The surface covered by this minibinder is built mostly from helices, with leucine and methionine beside a pair of aspartates at one end, and histidine, tyrosine and several charged side chains toward the other. It belongs to a Pseudomonas protein annotated as "Response regulator receiver:ATP-binding region", and the sequence here may be a single domain of it.

Target: MTKPISERQLAQVVLKWTGLALRNPAPERQNEALEVHVGPLVLDHEEGLRLAAGKADLAADMLAMLLASLDADREAIRVARANQDVHALIERIHRLHGATRYCGVPQLRSACQRAETLLKQNAPHTEEALNDLDKAIIRLEAEARVMA

Starting binder, 73 residues: SPELMRVFKEQTDRAFDTLIELAETDGLPNPFEIYWEVLHAYVQIYIAFWADPNITAEEFEAKLDAAFERALQ

Predicted structure:
Amino acid sequence: MTKPISERQLAQVVLKWTGLALRNPAPERQNEALEVHVGPLVLDHEEGLRLAAGKADLAADMLAMLLASLDADREAIRVARANQDVHALIERIHRLHGATRYCGVPQLRSACQRAETLLKQNAPHTEEALNDLDKAIIRLEAEARVMA
Amino acid sequence: SPELMRVFKEQTDRAFDTLIELAETDGLPNPFEIYWEVLHAYVQIYIAFWADPNITAEEFEAKLDAAFERALQ
Repeated sequence: MTKPISERQLAQVVLKWTGLALRNPAPERQNEALEVHVGPLVLDHEEGLRLAAGKADLAADMLAMLLASLDADREAIRVARANQDVHALIERIHRLHGATRYCGVPQLRSACQRAETLLKQNAPHTEEALNDLDKAIIRLEAEARVMA
Repeated sequence: SPELMRVFKEQTDRAFDTLIELAETDGLPNPFEIYWEVLHAYVQIYIAFWADPNITAEEFEAKLDAAFERALQ
């Protein structure tokens, strides 16, 4: 899908597809204020087990499916960034974000949530959030390799 | 079960692609939110049948298909 898209037309597409208005710039929201945390775990096996209803082999399956997709996710995000294709960025990150909700990967999940939120709001620090997302993917891949 | 895992992964990818296509061609609103609803339903079906020795891949896929159709209603 190739279109010359203005900022206003992009906002209409994002609203249509997500139900969120694209804002430029987005005001700081009170109930979504960033919390200062001790950095979340890259892998949280207890969380992964809980998300799989206590079924260890299922938790392993869910994590394996996520890990198998990460190279493709990084590449799709890289291409969308290079093309300045915000719609493709939001689309791919939303899909990845969904997958992280069912795996014990709290650092990656948090990075997805931040990147998606800032992109949908056309907010400042979006490039930092995308860099942090890429780092979170790399850290997860490295952690999974050491554990293998 | 590697076959159920394959079906789960293929059907989640297909569901996302289908929802995006429906938004583009038919004007389906909120495909991103519908996708997370679908994914949640698929995960619940996977949890329910993950260790079931009697379910076939075809039966599992049919359950996922039914959940997808319900999410569009």

Every effect reported here rests on how a predicted interface was rated, so structures and outcomes alike are computed, not measured. Each mutant was made from the best design so far, called the parent, and compared with it. Residues are the binder's unless marked as the target's.

Following M5Y, the target was predicted to be bound less well than by the parent. M5, in the first helix, lay against target D61 and M65, and tyrosine kept both partners while I47 gained a contact with target K55. The contacts alone do not explain the decline.

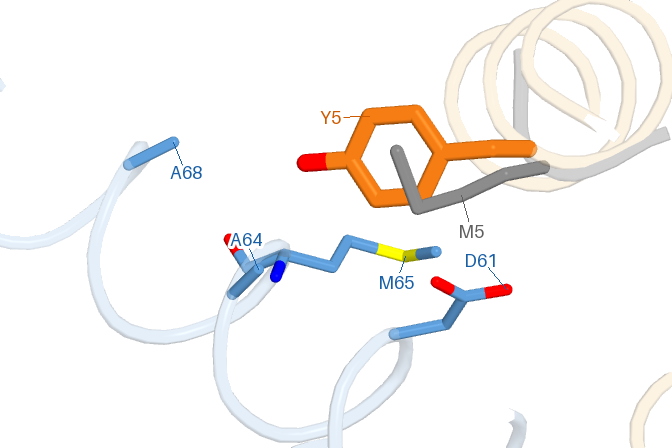
M5Y beside target D61 and M65, with the old side chain gray, the new one orange and target residues blue. Each close-up shows one of several predicted models, with close polar atoms joined by dashes; the description keeps to bonds found in a majority of the models.

The binder bearing W36P fell far short of the parent in the prediction. W36, in the second helix, had hydrogen-bonded to target H94 and rested against target H97, G98 and R101. The mutant could not be placed reliably. Proline cannot supply those side-chain hydrogen bonds and probably strained the helix too.

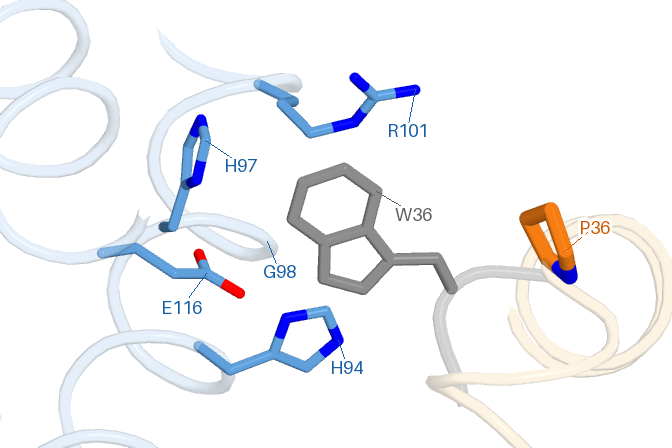
W36P laid onto the parent's pose, near target H94, H97, G98 and R101.

If F32M+L39A went ahead, the parent was expected to remain by far the better binder. F32 had nestled among target W17, T18, I90, E91, H94 and K120, while L39 covered target G98 and Y102. No trustworthy complex emerged. Reduced nonpolar packing is a likely cause, though either change could be responsible.

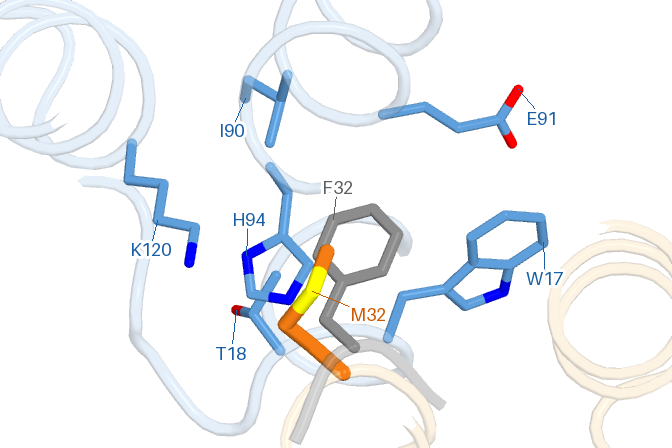
F32M laid onto the parent's pose, among target W17, I90, E91 and H94.

After W36H, predicted binding was far weaker than the parent's. Histidine hydrogen-bonded to target H94 and R101 but gave up tryptophan's packing against target H97, G98 and R101. Elsewhere, I20, A23 and E24 all lost touch with target W17. Its hydrogen bonds apparently could not make up for these losses.

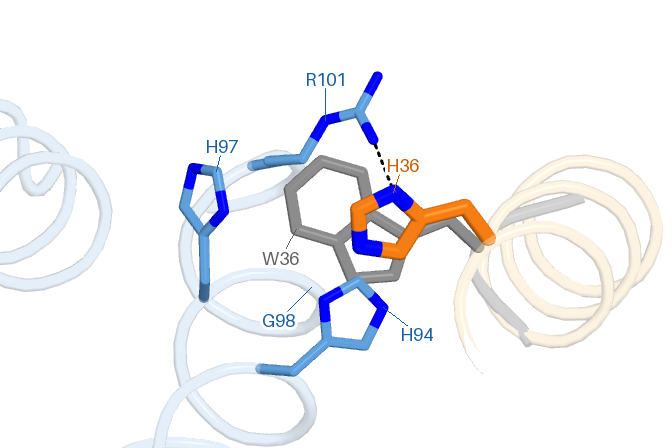
W36H near target H94 and R101, with the parent laid onto the mutant's pose.

The mutant carrying F32D+V43E was computed to underperform the parent by a wide margin. Acids replaced both the ring beside target I90 and E91 and the valine against target Y102, and the binder's position became uncertain. Burying charge at either nonpolar contact would plausibly be costly.

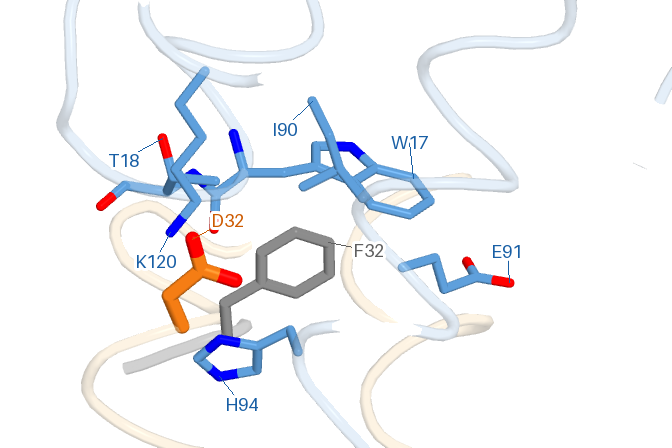
F32D laid onto the parent's pose, near target I90, E91, H94 and K120.

With E24V+F32K in place, the parent was still predicted to be much the stronger binder. E24 had touched target W17, as had F32, and the mutant gave no dependable arrangement. Every replacement of F32 thus fared badly, which suggests the ring matters, although each came with a second change.

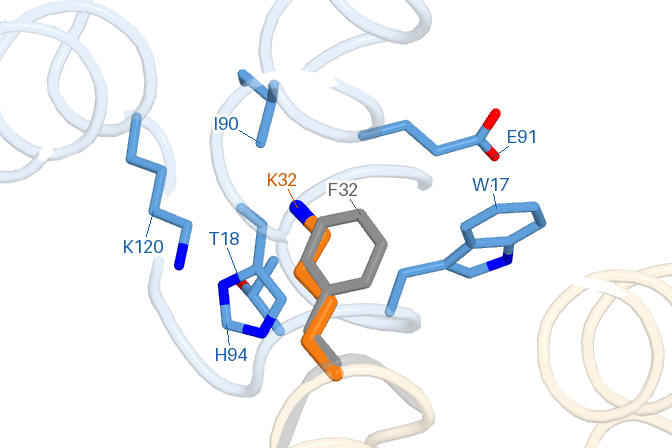
F32K laid onto the parent's pose, near target W17, E91, H94 and K120.

Following W36D, the target was predicted to be bound far better, and this mutant became the parent. Aspartate gave up tryptophan's broad packing, kept a hydrogen bond to target H94 and formed a salt bridge with target R101. The binder shifted, losing the salt bridge from D13 to target R95, the contact of E24 with target W17 and the hydrogen bond from N30 to target G19. A negative charge, which neither histidine nor proline offered, may suit this spot beside an arginine, though the shift could also have contributed.

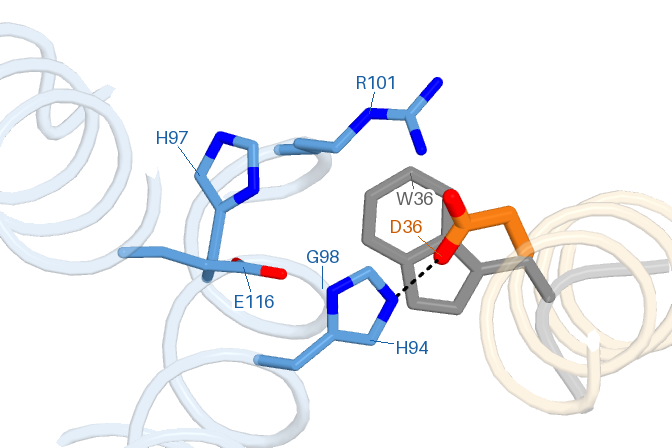
W36D with target H94, H97, G98, R101 and E116.

The binder bearing F16R+E69Y did far worse than its new parent in the prediction. F16 had lain across target E91 and R95, whereas E69, in the third helix, only grazed target M1 and T2. The mutant had no reliable placement. An arginine next to target R95 is a reasonable suspect, but it was not tested alone.

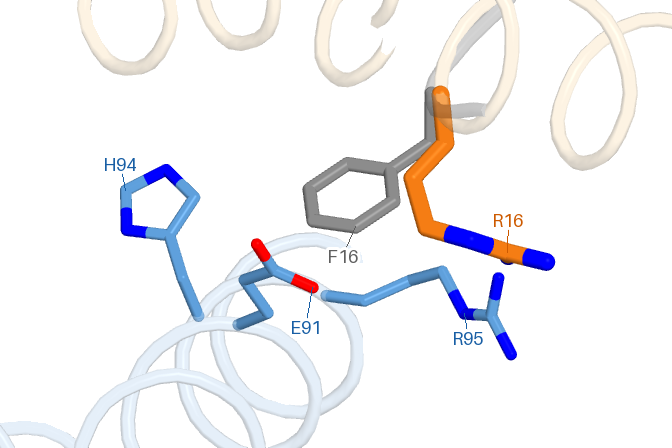
F16R laid onto the parent's pose, beside target E91, H94 and R95.

If A23L+E69T was adopted, the parent was expected to bind far better than the mutant. A23 had merely brushed target V13, and E69 the target's first two residues. Such light contacts do not explain why no convincing complex was found.

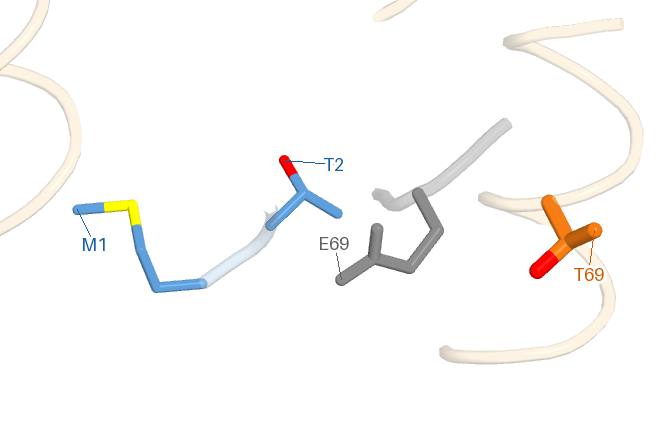
E69T laid onto the parent's pose, near target M1 and T2.

After A23G, modelled binding dropped far below the parent's. The faint contact with target V13 gave way to no consistent contact, and the binder sat in a different orientation. Glycine tends to loosen helices, and the leucine tried before adds bulk, so alanine may fit here by being both small and helix-friendly.

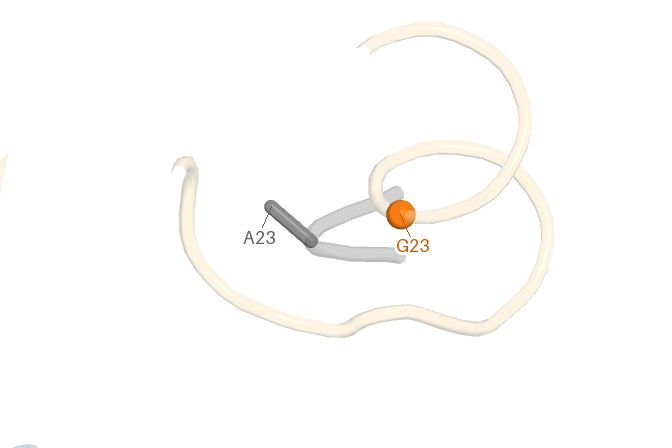
A23G with the parent laid onto the mutant's pose and no target residue close enough to draw.

The D26S mutant was predicted to trail the parent badly. D26, at the end of the first helix, had touched target I5, and serine did not. The binder shifted, with M5 reaching target M62, D13 pairing with target R95 and H40 hydrogen-bonding to target Y102. Added contacts did not guarantee a better design.

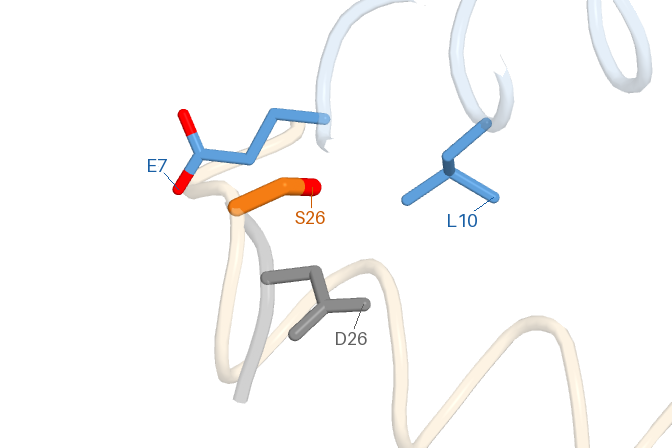
D26S near target E7 and L10, with the parent laid onto the mutant's pose.

With L28H introduced, the parent was roughly matched in predicted binding, and it stayed the parent. This loop position lost its contact with target I5 as the binder shifted, and H40 gained a hydrogen bond to target Y102. The leucine's contact seems to have been dispensable.

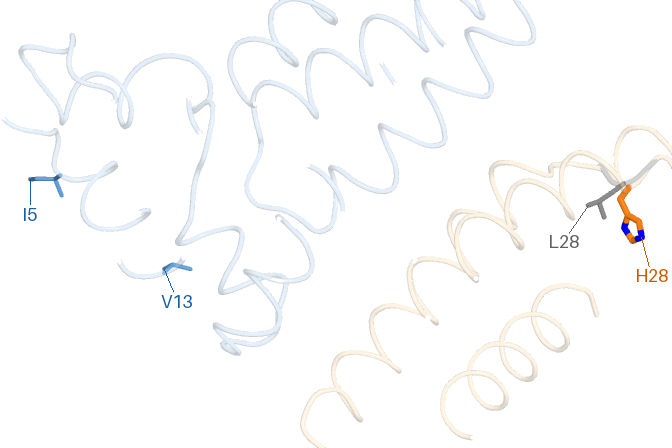
L28H with target I5 and V13.

Following D26E, the target was expected to be bound about as well as by the parent, and the change was not kept. As with serine, the binder shifted and the contact with target I5 disappeared. That loss therefore cannot readily explain the serine result, and keeping a negative charge here may matter more.

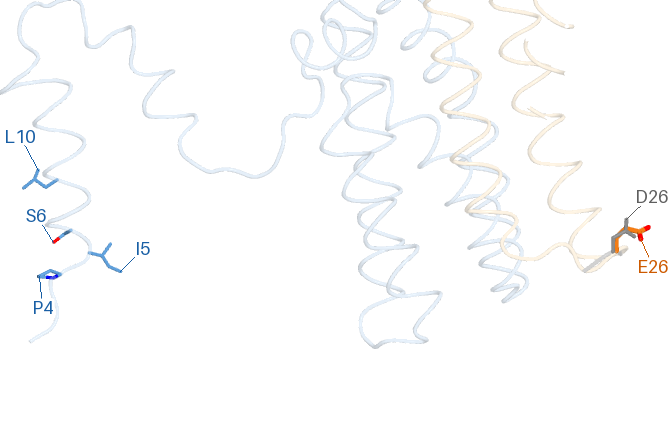
D26E with target P4, I5, S6 and L10.

The binder bearing R6K+L39Q was computed to perform far below the parent. R6 had no lasting contact with the target, while L39 sat over target G98 and Y102. As with the pair containing L39A, the complex could not be modelled with confidence. Both results hint that this patch needs a sizeable nonpolar side chain, though neither isolates it.

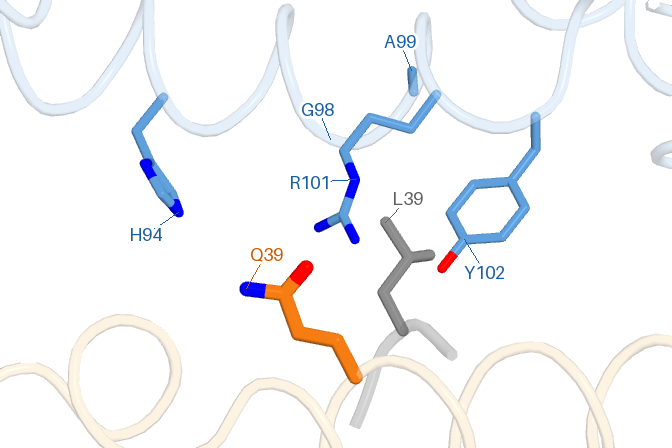
L39Q laid onto the parent's pose, near target G98, A99 and Y102.

If I20E went ahead, the parent was predicted to be the better binder. Isoleucine had leaned on target E91, and glutamate kept that contact but brought two negative charges together. Repulsion probably outweighed what the shifted binder gained: a salt bridge from D13 to target R95 and a contact between W50 and target K55.

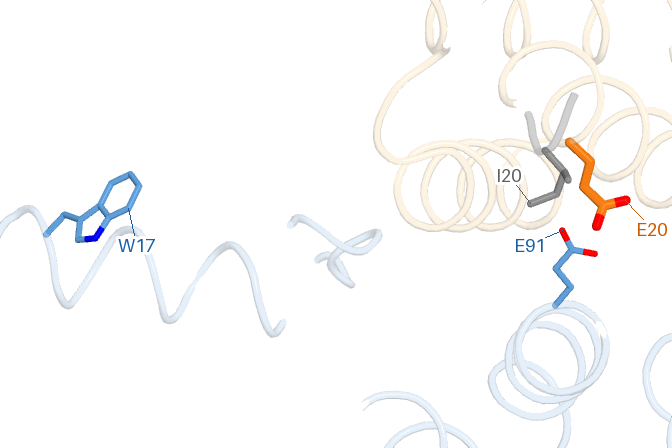
I20E with target W17 and E91.

After D13G+D36L, predicted binding was far poorer than the parent's. D13 had only skimmed target R95, but D36 had made polar bonds to target H94 and R101 that leucine cannot form. The mutant's placement was unresolved. Losing the acid at position 36 is a plausible cause, as is putting glycine in the middle of the first helix.

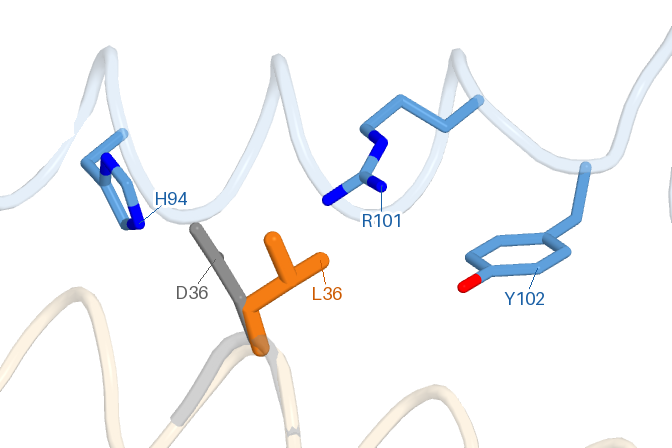
D36L laid onto the parent's pose, near target H94, R101 and Y102.

The binder bearing Y46L+F49A outperformed the parent in the prediction and took its place. Y46 had touched target L58 and M62, and leucine kept only the former. Position 49 had no regular partner before or after. As the binder shifted, W50 gained a contact with target K55 and a hydrogen bond to target D57, M5 reached target M62, and I47 left target L58. Trimming bulk may have let this end settle differently, but neither change can be credited alone.

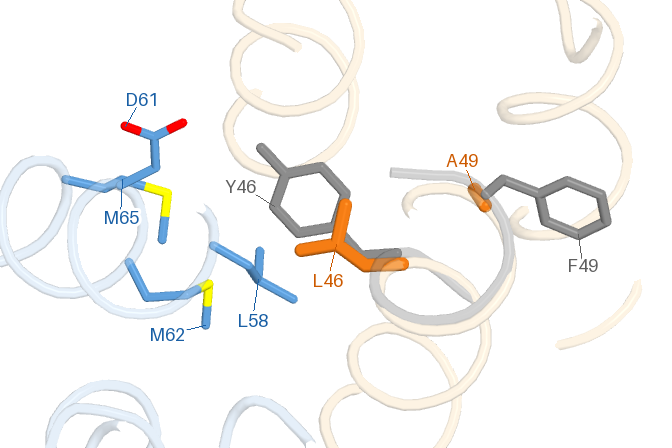
Y46L+F49A with target L58, D61, M62 and M65.

With V38A added, the mutant was expected to bind about as well as the parent, which was retained. Neither valine nor alanine engaged the target consistently from this spot in the second helix, which probably explains the tolerance.

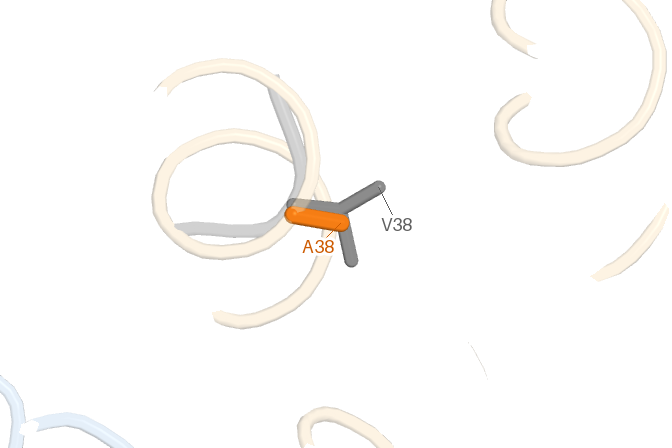
V38A with the parent laid onto the mutant's pose and no target residue close enough to draw.

Following H40L+W50K, modelled binding was about level with the parent's, and the pair was not carried forward. Leucine rested against target Y102, which histidine had hardly reached. W50 had spread over target K55, D57, L58 and D61, whereas lysine formed salt bridges with the two aspartates and still touched target L58, as I47 now did again. Charge pairing may have stood in for aromatic packing, or the two changes may have offset each other.

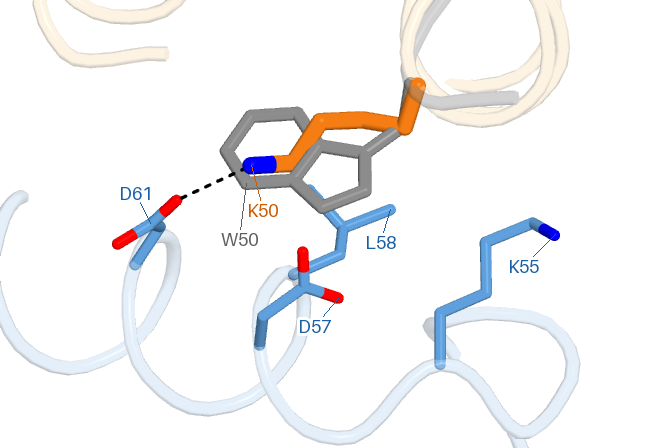
W50K near target K55, D57, L58 and D61, with the parent laid onto the mutant's pose.

The best design overall carried W36D+Y46L+F49A. It was predicted to bind far better than the starting binder, with a confidently modelled interface.

Final binder: SPELMRVFKEQTDRAFDTLIELAETDGLPNPFEIYDEVLHAYVQILIAAWADPNITAEEFEAKLDAAFERALQ

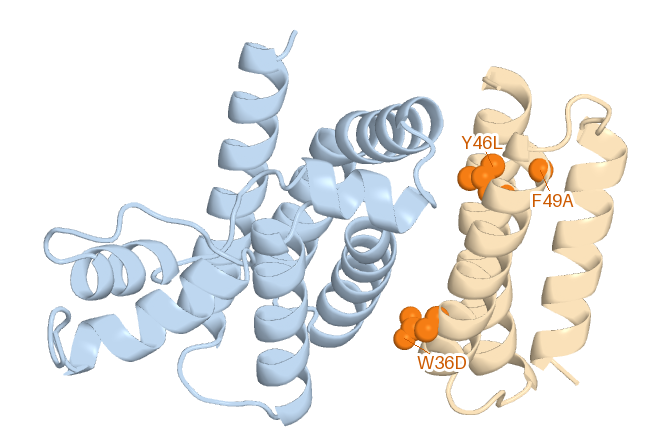
The whole final complex, with the target pale blue, the binder pale orange and the side chains changed by W36D+Y46L+F49A as orange spheres.

Against this target, the predictions favor a largely nonpolar face spread over two helices. On the first, M5 and F8 cover target M62 and M65, F16 and I20 lie against target E91, and D17 adds a salt bridge to target R95. On the second, F32 sits among target I90, E91, H94 and K120, while L39 and V43 meet target Y102. The case for aromatic rings at 16 and 32 and aliphatic side chains at 39 and 43 rests on contacts and paired changes.

The clearest preference is for aspartate at 36, hydrogen-bonded to target H94. Its salt bridge to target R101 appeared when it was introduced but was not among the final contacts. Near target L58, the predictions favor leucine at 46 together with alanine at 49, and they accept either tryptophan at 50 or lysine accompanied by leucine at 40. They disfavor tyrosine at 5, glutamate at 20 beside target E91, glycine at 23, serine in place of an acid at 26, and proline or histidine at 36. With less certainty, they also argue against charged or polar replacements at 16, 32, 39 and 43.